Nanobody variants against a bacterial PIN-family toxin component

A tryptophan in a surface loop is the most distinctive residue of the site considered here, which also includes hydrophobic and charged side chains on nearby helices and loops. The target is a putative bacterial toxin-antitoxin system toxin component of the PIN family, and the binder is a nanobody (VHH). All structures and binding outcomes described here are computed, and none is measured.

Target sequence: MKENIVFDTNVLISGYLWKGKPRQAIHLVRSGKFSLLYCIDSMDELVRVLSAKFQLDAFEIYRVVLDIKSIGKKITISSKEYPINDDYTDNLFINLALDGNAKIIVSGDSHLFKLGEFKGIEILTVNGFLRRFS

Starting nanobody sequence: EVQLVESGGGLVQPGGSLRLSCAASGRDINLKVMAWYRQAPGKGRELVAGIIIKGDTYYADSVKGRFTISRDNAKNTLYLQMNSLRPEDTAVYYCAANKSIRPFMFDGDDGGLDYWGQGTLVTVSS

Here is the predicted structure of the unmutated complex.
């Protein structure tokens, strides 16, 4: 049985662009233990960062989008929780996990990690995720 | 077409330093990704360090704190400053590059990189 899971934008970027622990986490999702949740807004955020900061071209961004869609599950966001002050992107991941019934968000180093837990949603580092589920 | 030429290899004692250079030339040399790989005798090539346009860098754990990758975009030249060298750093060092950033770059011994130099030998020995 696949468990739903959320990765924040930085984990996804690091996993797609660099060899290392975030990439190992993406491969764990691909192995079939998890379904990676995404929504329109989280995908838009990822695309903007890949284009603006890392200057990937349209074909390379499309390949990332297709890979996420192939290992993931699209969620339409309806929750409007704001547990993290002045960080709409991090609150987006909370609402994605709520509406997608994920109990885990994997985050690198963000306001999400300071929260630790919210409404039964646990926030793990990439290393914490890999140690628990590898 | 892009050509990469490495230089600066040689024989050095343990604890010593070397600076490798990689000159890029050719048509349309807007390189967004550059990296150093190395291949020790009887082993596969491995990533040593990488650099992406805007200066983001990546280092293999075995060289962190000892090696520094940098590039001079005006000269189209990639550098690797290697300090505190050890015998296990002995290898042929290759410059590699790509015109675009691609997902899953640096996997395998070709790293998903299109352009490669011929290599420069670094020997660390007493």
């Amino acid at each position: 049985m696949k468990e739903n899971i959320v990765f924040d934008t930085n984990v996804l970027i690091s996993g797609y662009l660099w060899k290392g622990k975030p990439r190992q986490a993406i491969h764990l999702v691909r192995s079939g233990k998890f379904s990676l949740l995404y929504c329109i807004d989280s995908m838009d955020e990822l695309v903007r960062v890949l284009s603006a900061k890392f200057q990937l071209d349209a074909f390379e961004i499309y390949r990332v989008v297709l890979d996420i869609k192939s290992i993931g599950k699209k969620i339409t966001i309806s929750s409007k929780e704001y547990p993290i002050n002045d960080d709409y992107t991090d609150n987006l991941f909370i609402n994605l996990a709520l509406d997608g019934n994920a109990k885990i968000i994997v985050s690198g180093d963000s306001h999400l990690f300071k929260l630790g837990e919210f409404k039964g949603i646990e926030i793990l580092t990439v290393n914490g995720f890999l140690r628990r589920f590898s | 077409e892009v050509q990469l030429v490495e230089s600066g290899g040689g024989l050095v004692q343990p604890g010593g330093s070397l600076r490798l250079s990689c000159a890029a030339s050719g048509r349309d040399i807007n390189l967004k990704v550059m990296a150093w790989y190395r291949q020790a005798p009887g082993k596969g090539r491995e990533l040593v360090a990488g650099i992406i346009i805007k200066g983001d860098t990546y280092y293999a754990d075995s060289v962190k704190g000892r090696f520094t990758i940098s590039r001079d975009n005006a000269k189209n030249t990639l550098y690797l400053q290697m300090n505190s060298l050890r015998p296990e750093d002995t290898a042929v060092y290759y410059c590699a590059a790509n015109k675009s950033i691609r997902p899953f770059m640096f996997d395998g011994d070709d790293g998903g990189l299109d352009y490669w130099g011929q290599g420069t030998l670094v020997t660390v020995s007493s």

Numbering is sequential along each chain and follows no antibody scheme. In the starting model, the nanobody's Ile52 and Tyr58 in CDR2 and Phe106 in CDR3 lie against target Trp18. CDR3 also places Ile101, Pro103 and Phe104 on the target, while its Arg102 and Asp107 form salt bridges with target Glu60 and Arg23, respectively. Each variant makes one mutation in the running best nanobody and is compared with it.

The CDR2 variant p.Tyr58Asn is expected to be a stronger binder than the starting design. Tyrosine rests against target Trp18 and Lys19 and hydrogen-bonds to the Lys19 backbone, whereas asparagine keeps only the Trp18 contact. A smaller side chain may fit more easily here, but the contacts alone do not explain the gain. This variant becomes the running best.

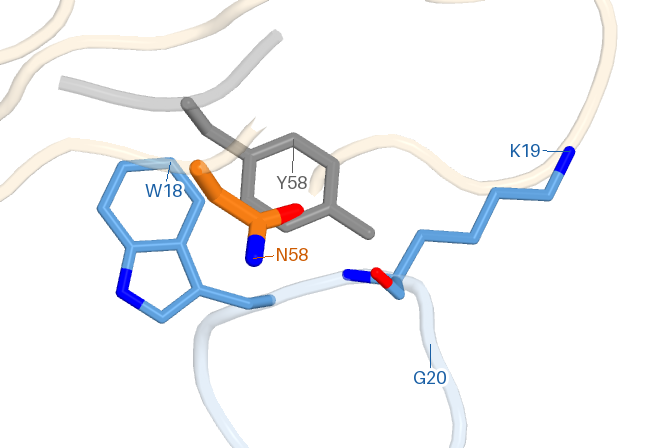
Close-up of p.Tyr58Asn, with the old side chain in gray, the new one in orange, and target Trp18, Lys19 and Gly20 in blue. Throughout, dashed lines are the polar contacts of just the one model drawn; a bond that most other predictions lack is treated as absent in the text.

In CDR3, p.Ile101Glu is computed to be strongly unfavorable. In the running best, isoleucine sits against target Phe54 and Leu56, and with glutamate the complex cannot be modelled reliably. Pressing a carboxylate onto these hydrophobic side chains probably costs it water without offering a polar partner. Ile101 stays.

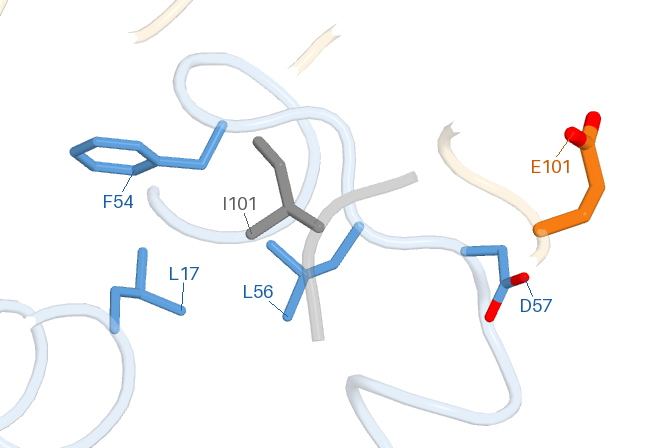
The p.Ile101Glu variant laid onto the earlier pose, with target Leu17, Phe54, Leu56 and Asp57.

With p.Pro103Asp, also in CDR3, the nanobody is expected to be a much weaker binder. Proline contacts target Tyr16, Glu60, Arg63 and Val64, while the aspartate variant has no dependable placement. Removing the ring may cost both a compact nonpolar fit and a restraint on the loop's backbone, and a negative charge near Glu60 could add to the penalty. The mutation is dropped.

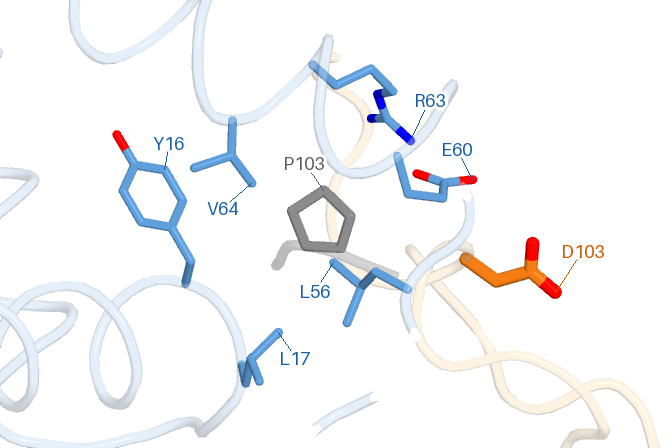
The p.Pro103Asp variant laid onto the earlier pose, with target Tyr16, Glu60, Arg63 and Val64.

The CDR3 mutation p.Met105Gly is computed to be highly unfavorable. Met105 hydrogen-bonds to target Arg23 through its backbone, which glycine could do in principle, yet the variant gives no trustworthy complex. That contact does not explain the loss, though the methionine side chain may help hold the loop in shape. Methionine is retained.

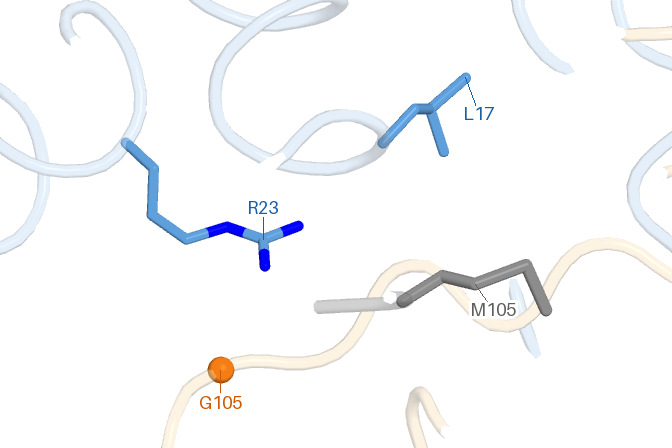
The p.Met105Gly variant laid onto the earlier pose, with target Leu17 and Arg23.

A far weaker binder is expected from p.Pro103Arg. Arginine might seem a partner for target Glu60, but no reliable arrangement replaces the proline's contacts. Since both charge signs fare badly, the likelier cause is the loss of proline's shape and rigidity. The running best is unchanged.

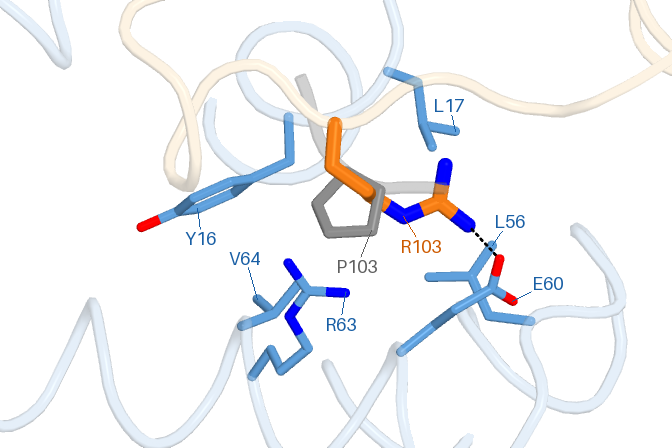
Close-up of p.Pro103Arg among target Tyr16, Glu60, Arg63 and Val64.

In CDR1, p.Lys32Tyr is computed to be very unfavorable. Lysine only grazes target Gln55, yet with tyrosine the nanobody's position on the target becomes uncertain. So light a contact does not account for the effect, although a rigid aromatic ring might disturb the neighboring binder loops. Lys32 is kept.

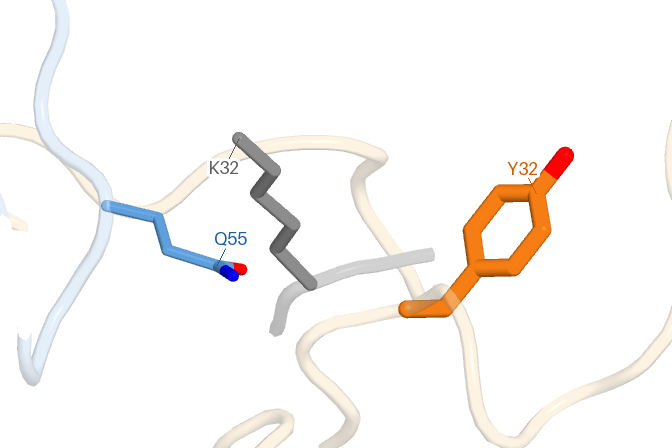
Close-up of p.Lys32Tyr beside target Gln55.

The CDR2 variant p.Gly50Leu is expected to be a much weaker binder. Glycine makes only glancing contact with target Trp18, and the leucine variant cannot be placed with confidence. The absence of a side chain plausibly leaves room for the tryptophan ring, room that leucine would fill. Glycine remains.

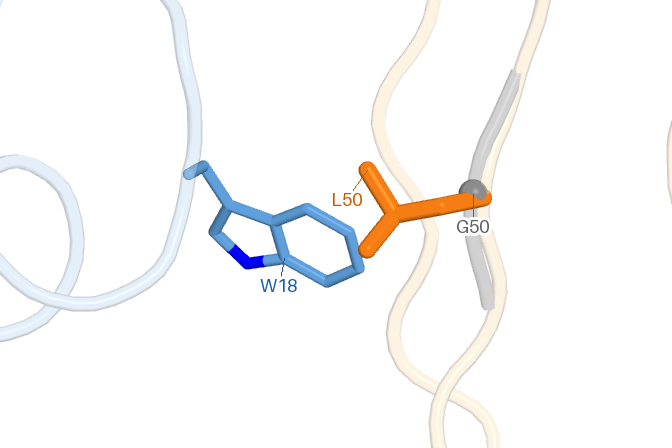
The p.Gly50Leu variant laid onto the earlier pose, with target Trp18.

The mutation p.Asn58Met is computed to be strongly unfavorable. Asparagine lies against target Trp18, whereas methionine yields no dependable model of the interface. Asparagine thus ranks above both tyrosine and methionine, which suggests that this edge of the tryptophan suits a short polar side chain better than a larger, more hydrophobic one. Asn58 is carried forward.

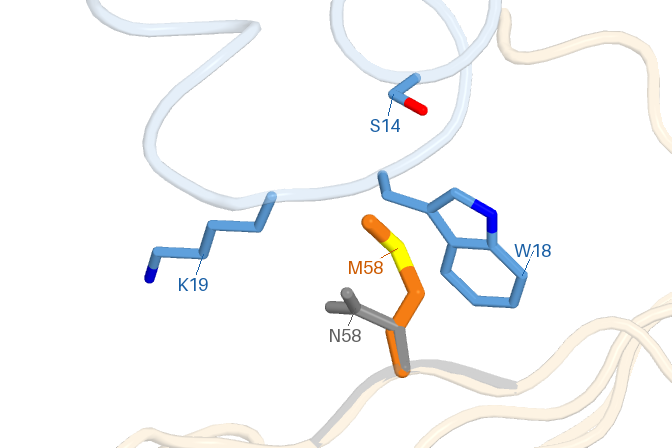
The p.Asn58Met variant laid onto the earlier pose, with target Ser14, Trp18 and Lys19.

Back in CDR3, p.Pro103His is expected to give a far weaker binder. Proline's fit against target Tyr16, Glu60, Arg63 and Val64 gives way to an uncertain complex. Histidine has a ring too, but it is bulkier, polar and not tied to the backbone, so it probably cannot play the same role. The variant is set aside.

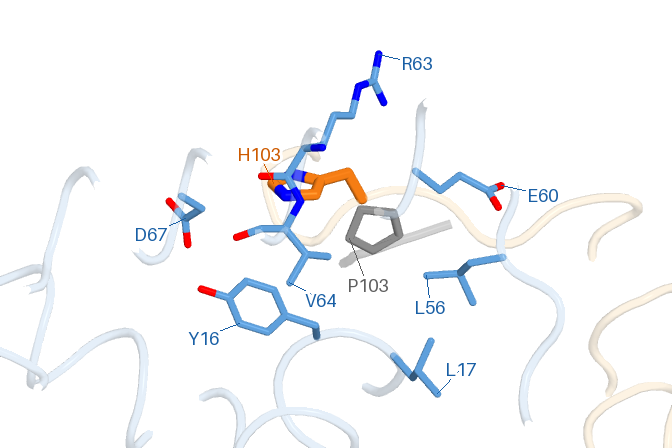
Close-up of p.Pro103His among target Tyr16, Glu60, Arg63, Val64 and Asp67.

For p.Asp107Gly in CDR3, the computed effect is highly unfavorable. Aspartate lies against target Arg23 and forms a salt bridge with it. Glycine has no side chain for either interaction, and its variant finds no reliable position. The lost charge pair is a likely cause, perhaps compounded by a looser loop. Asp107 stays.

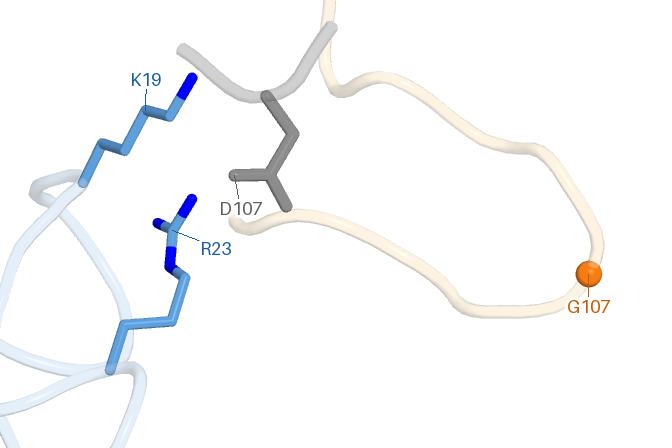
The p.Asp107Gly variant laid onto the earlier pose, with target Lys19 and Arg23.

The p.Pro103Met variant is expected to be a much weaker binder. Methionine could offer nonpolar surface to target Tyr16 and Val64, as proline does, but no credible complex emerges. Hydrophobicity alone therefore seems insufficient, and the acidic, basic, aromatic and nonpolar replacements together point to proline's particular geometry. Proline is retained.

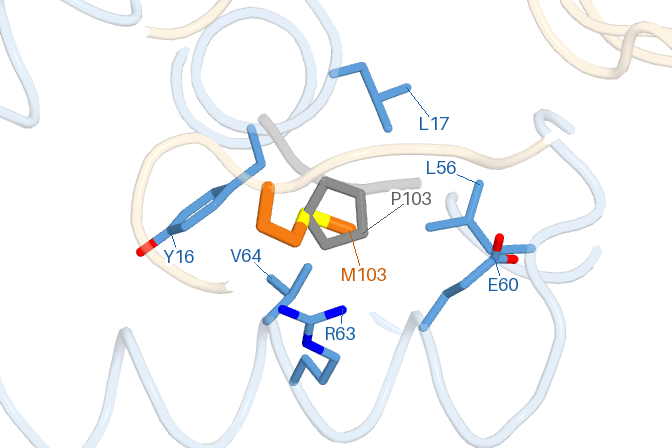
Close-up of p.Pro103Met among target Tyr16, Leu17, Leu56, Glu60, Arg63 and Val64.

The mutation p.Asp107Asn is computed to be unfavorable, though less so than glycine at this position. Asparagine is about the size of aspartate but cannot form its salt bridge with target Arg23, and the modelled placement is again uncertain. The comparison suggests that the charge matters and that keeping the shape compensates only in part. The running best keeps aspartate.

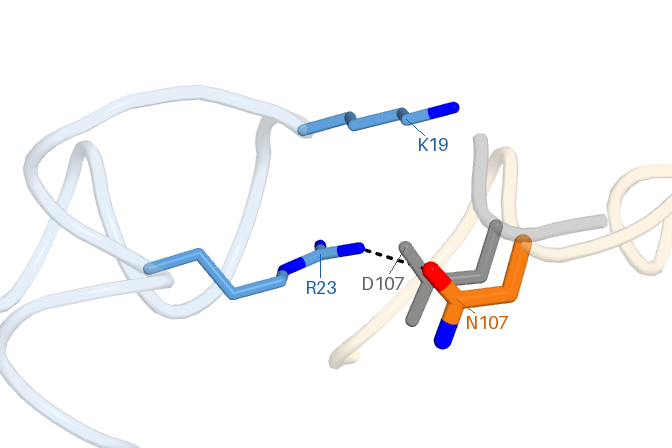
Close-up of p.Asp107Asn beside target Lys19 and Arg23.

With p.Lys54Asn in CDR2, the nanobody is expected to be a stronger binder. Lysine hydrogen-bonds to the backbone of target Ala52. Asparagine bonds instead to the backbone of target Lys53 and also rests against target Lys53 and Phe54. The short neutral amide may sit more snugly while removing a positive charge near the target's lysine. This variant, which also carries Asn58, becomes the running best.

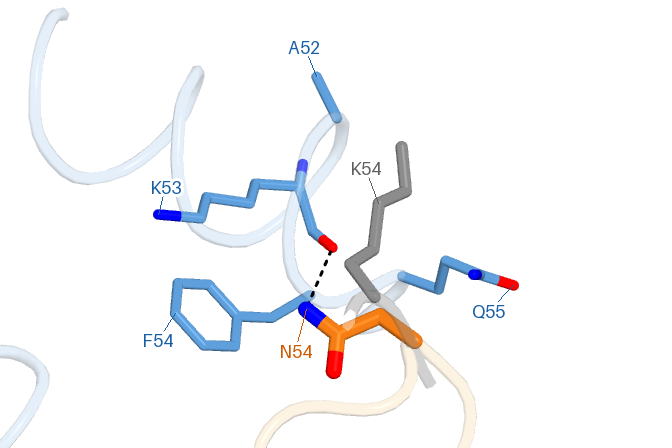
Close-up of p.Lys54Asn with target Ala52, Lys53, Phe54 and Gln55.

On that background, p.Met105Asp is computed to be very unfavorable. Methionine's backbone hydrogen-bonds to target Arg23, and although aspartate complements that arginine in charge, the variant has no well-defined pose. As with glycine, the contact leaves the result unexplained, but both mutations remove a long nonpolar side chain that may support CDR3. Met105 stays.

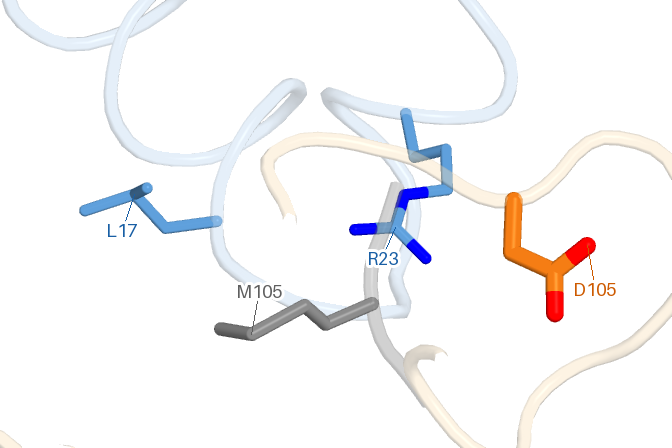
The p.Met105Asp variant laid onto the earlier pose, with target Leu17 and Arg23.

The CDR3 mutation p.Ser100Lys is computed to be favorable. Serine lies against target Glu60, whereas lysine reaches target Asp57 and forms a salt bridge. Elsewhere, binder Phe106 loses a contact with target Lys19. A long, positively charged side chain appears to suit this acidic patch well enough to outweigh that loss, and the mutation is carried forward.

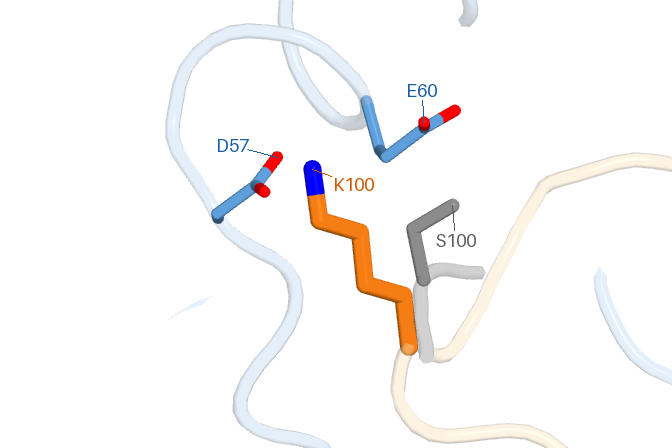
Close-up of p.Ser100Lys with target Asp57 and Glu60.

The best design overall is p.Lys54Asn + p.Tyr58Asn + p.Ser100Lys. It is expected to be a much stronger binder than the starting nanobody, and its interface is predicted with confidence.

Final nanobody sequence: EVQLVESGGGLVQPGGSLRLSCAASGRDINLKVMAWYRQAPGKGRELVAGIIINGDTNYADSVKGRFTISRDNAKNTLYLQMNSLRPEDTAVYYCAANKKIRPFMFDGDDGGLDYWGQGTLVTVSS

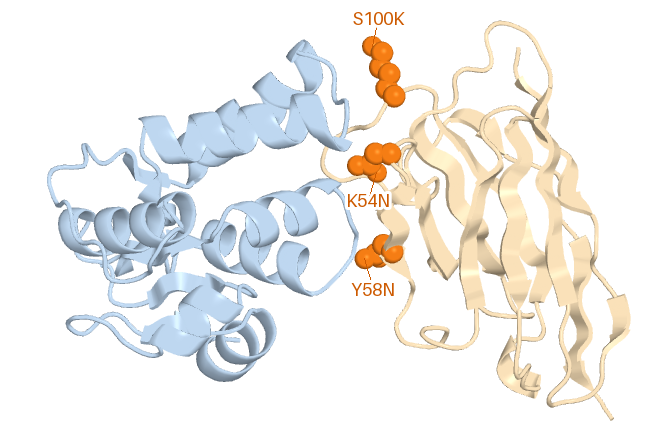
The whole final complex, with the target in pale blue, the nanobody in pale orange, and its Asn54, Asn58 and Lys100 side chains as orange spheres.

The predictions favor a binder that surrounds target Trp18 with hydrophobic Ile52 and Phe106, a short polar Asn58, and no side chain at position 50. Nearby, they prefer a neutral amide at binder position 54, bonded to the backbone of target Lys53. In CDR3 they favor hydrophobic Ile101 against target Leu56, proline at 103 against the helix bearing target Glu60, Arg63 and Val64, and methionine at 105. Binder Phe104 adds packing and a backbone hydrogen bond with target Tyr16. Complementary charges complete the interface, with binder Lys100, Arg102 and Asp107 paired to target Asp57, Glu60 and Arg23, respectively. The roles of binder Ile52, Arg102, Phe104 and Phe106 rest on modelled contacts alone, since no variant alters them. On the binder, the predictions argue against bulk at 50 or 58, tyrosine at 32, an acidic residue at 101 or 105, glycine at 105, loss of the negative charge at 107, and replacement of Pro103.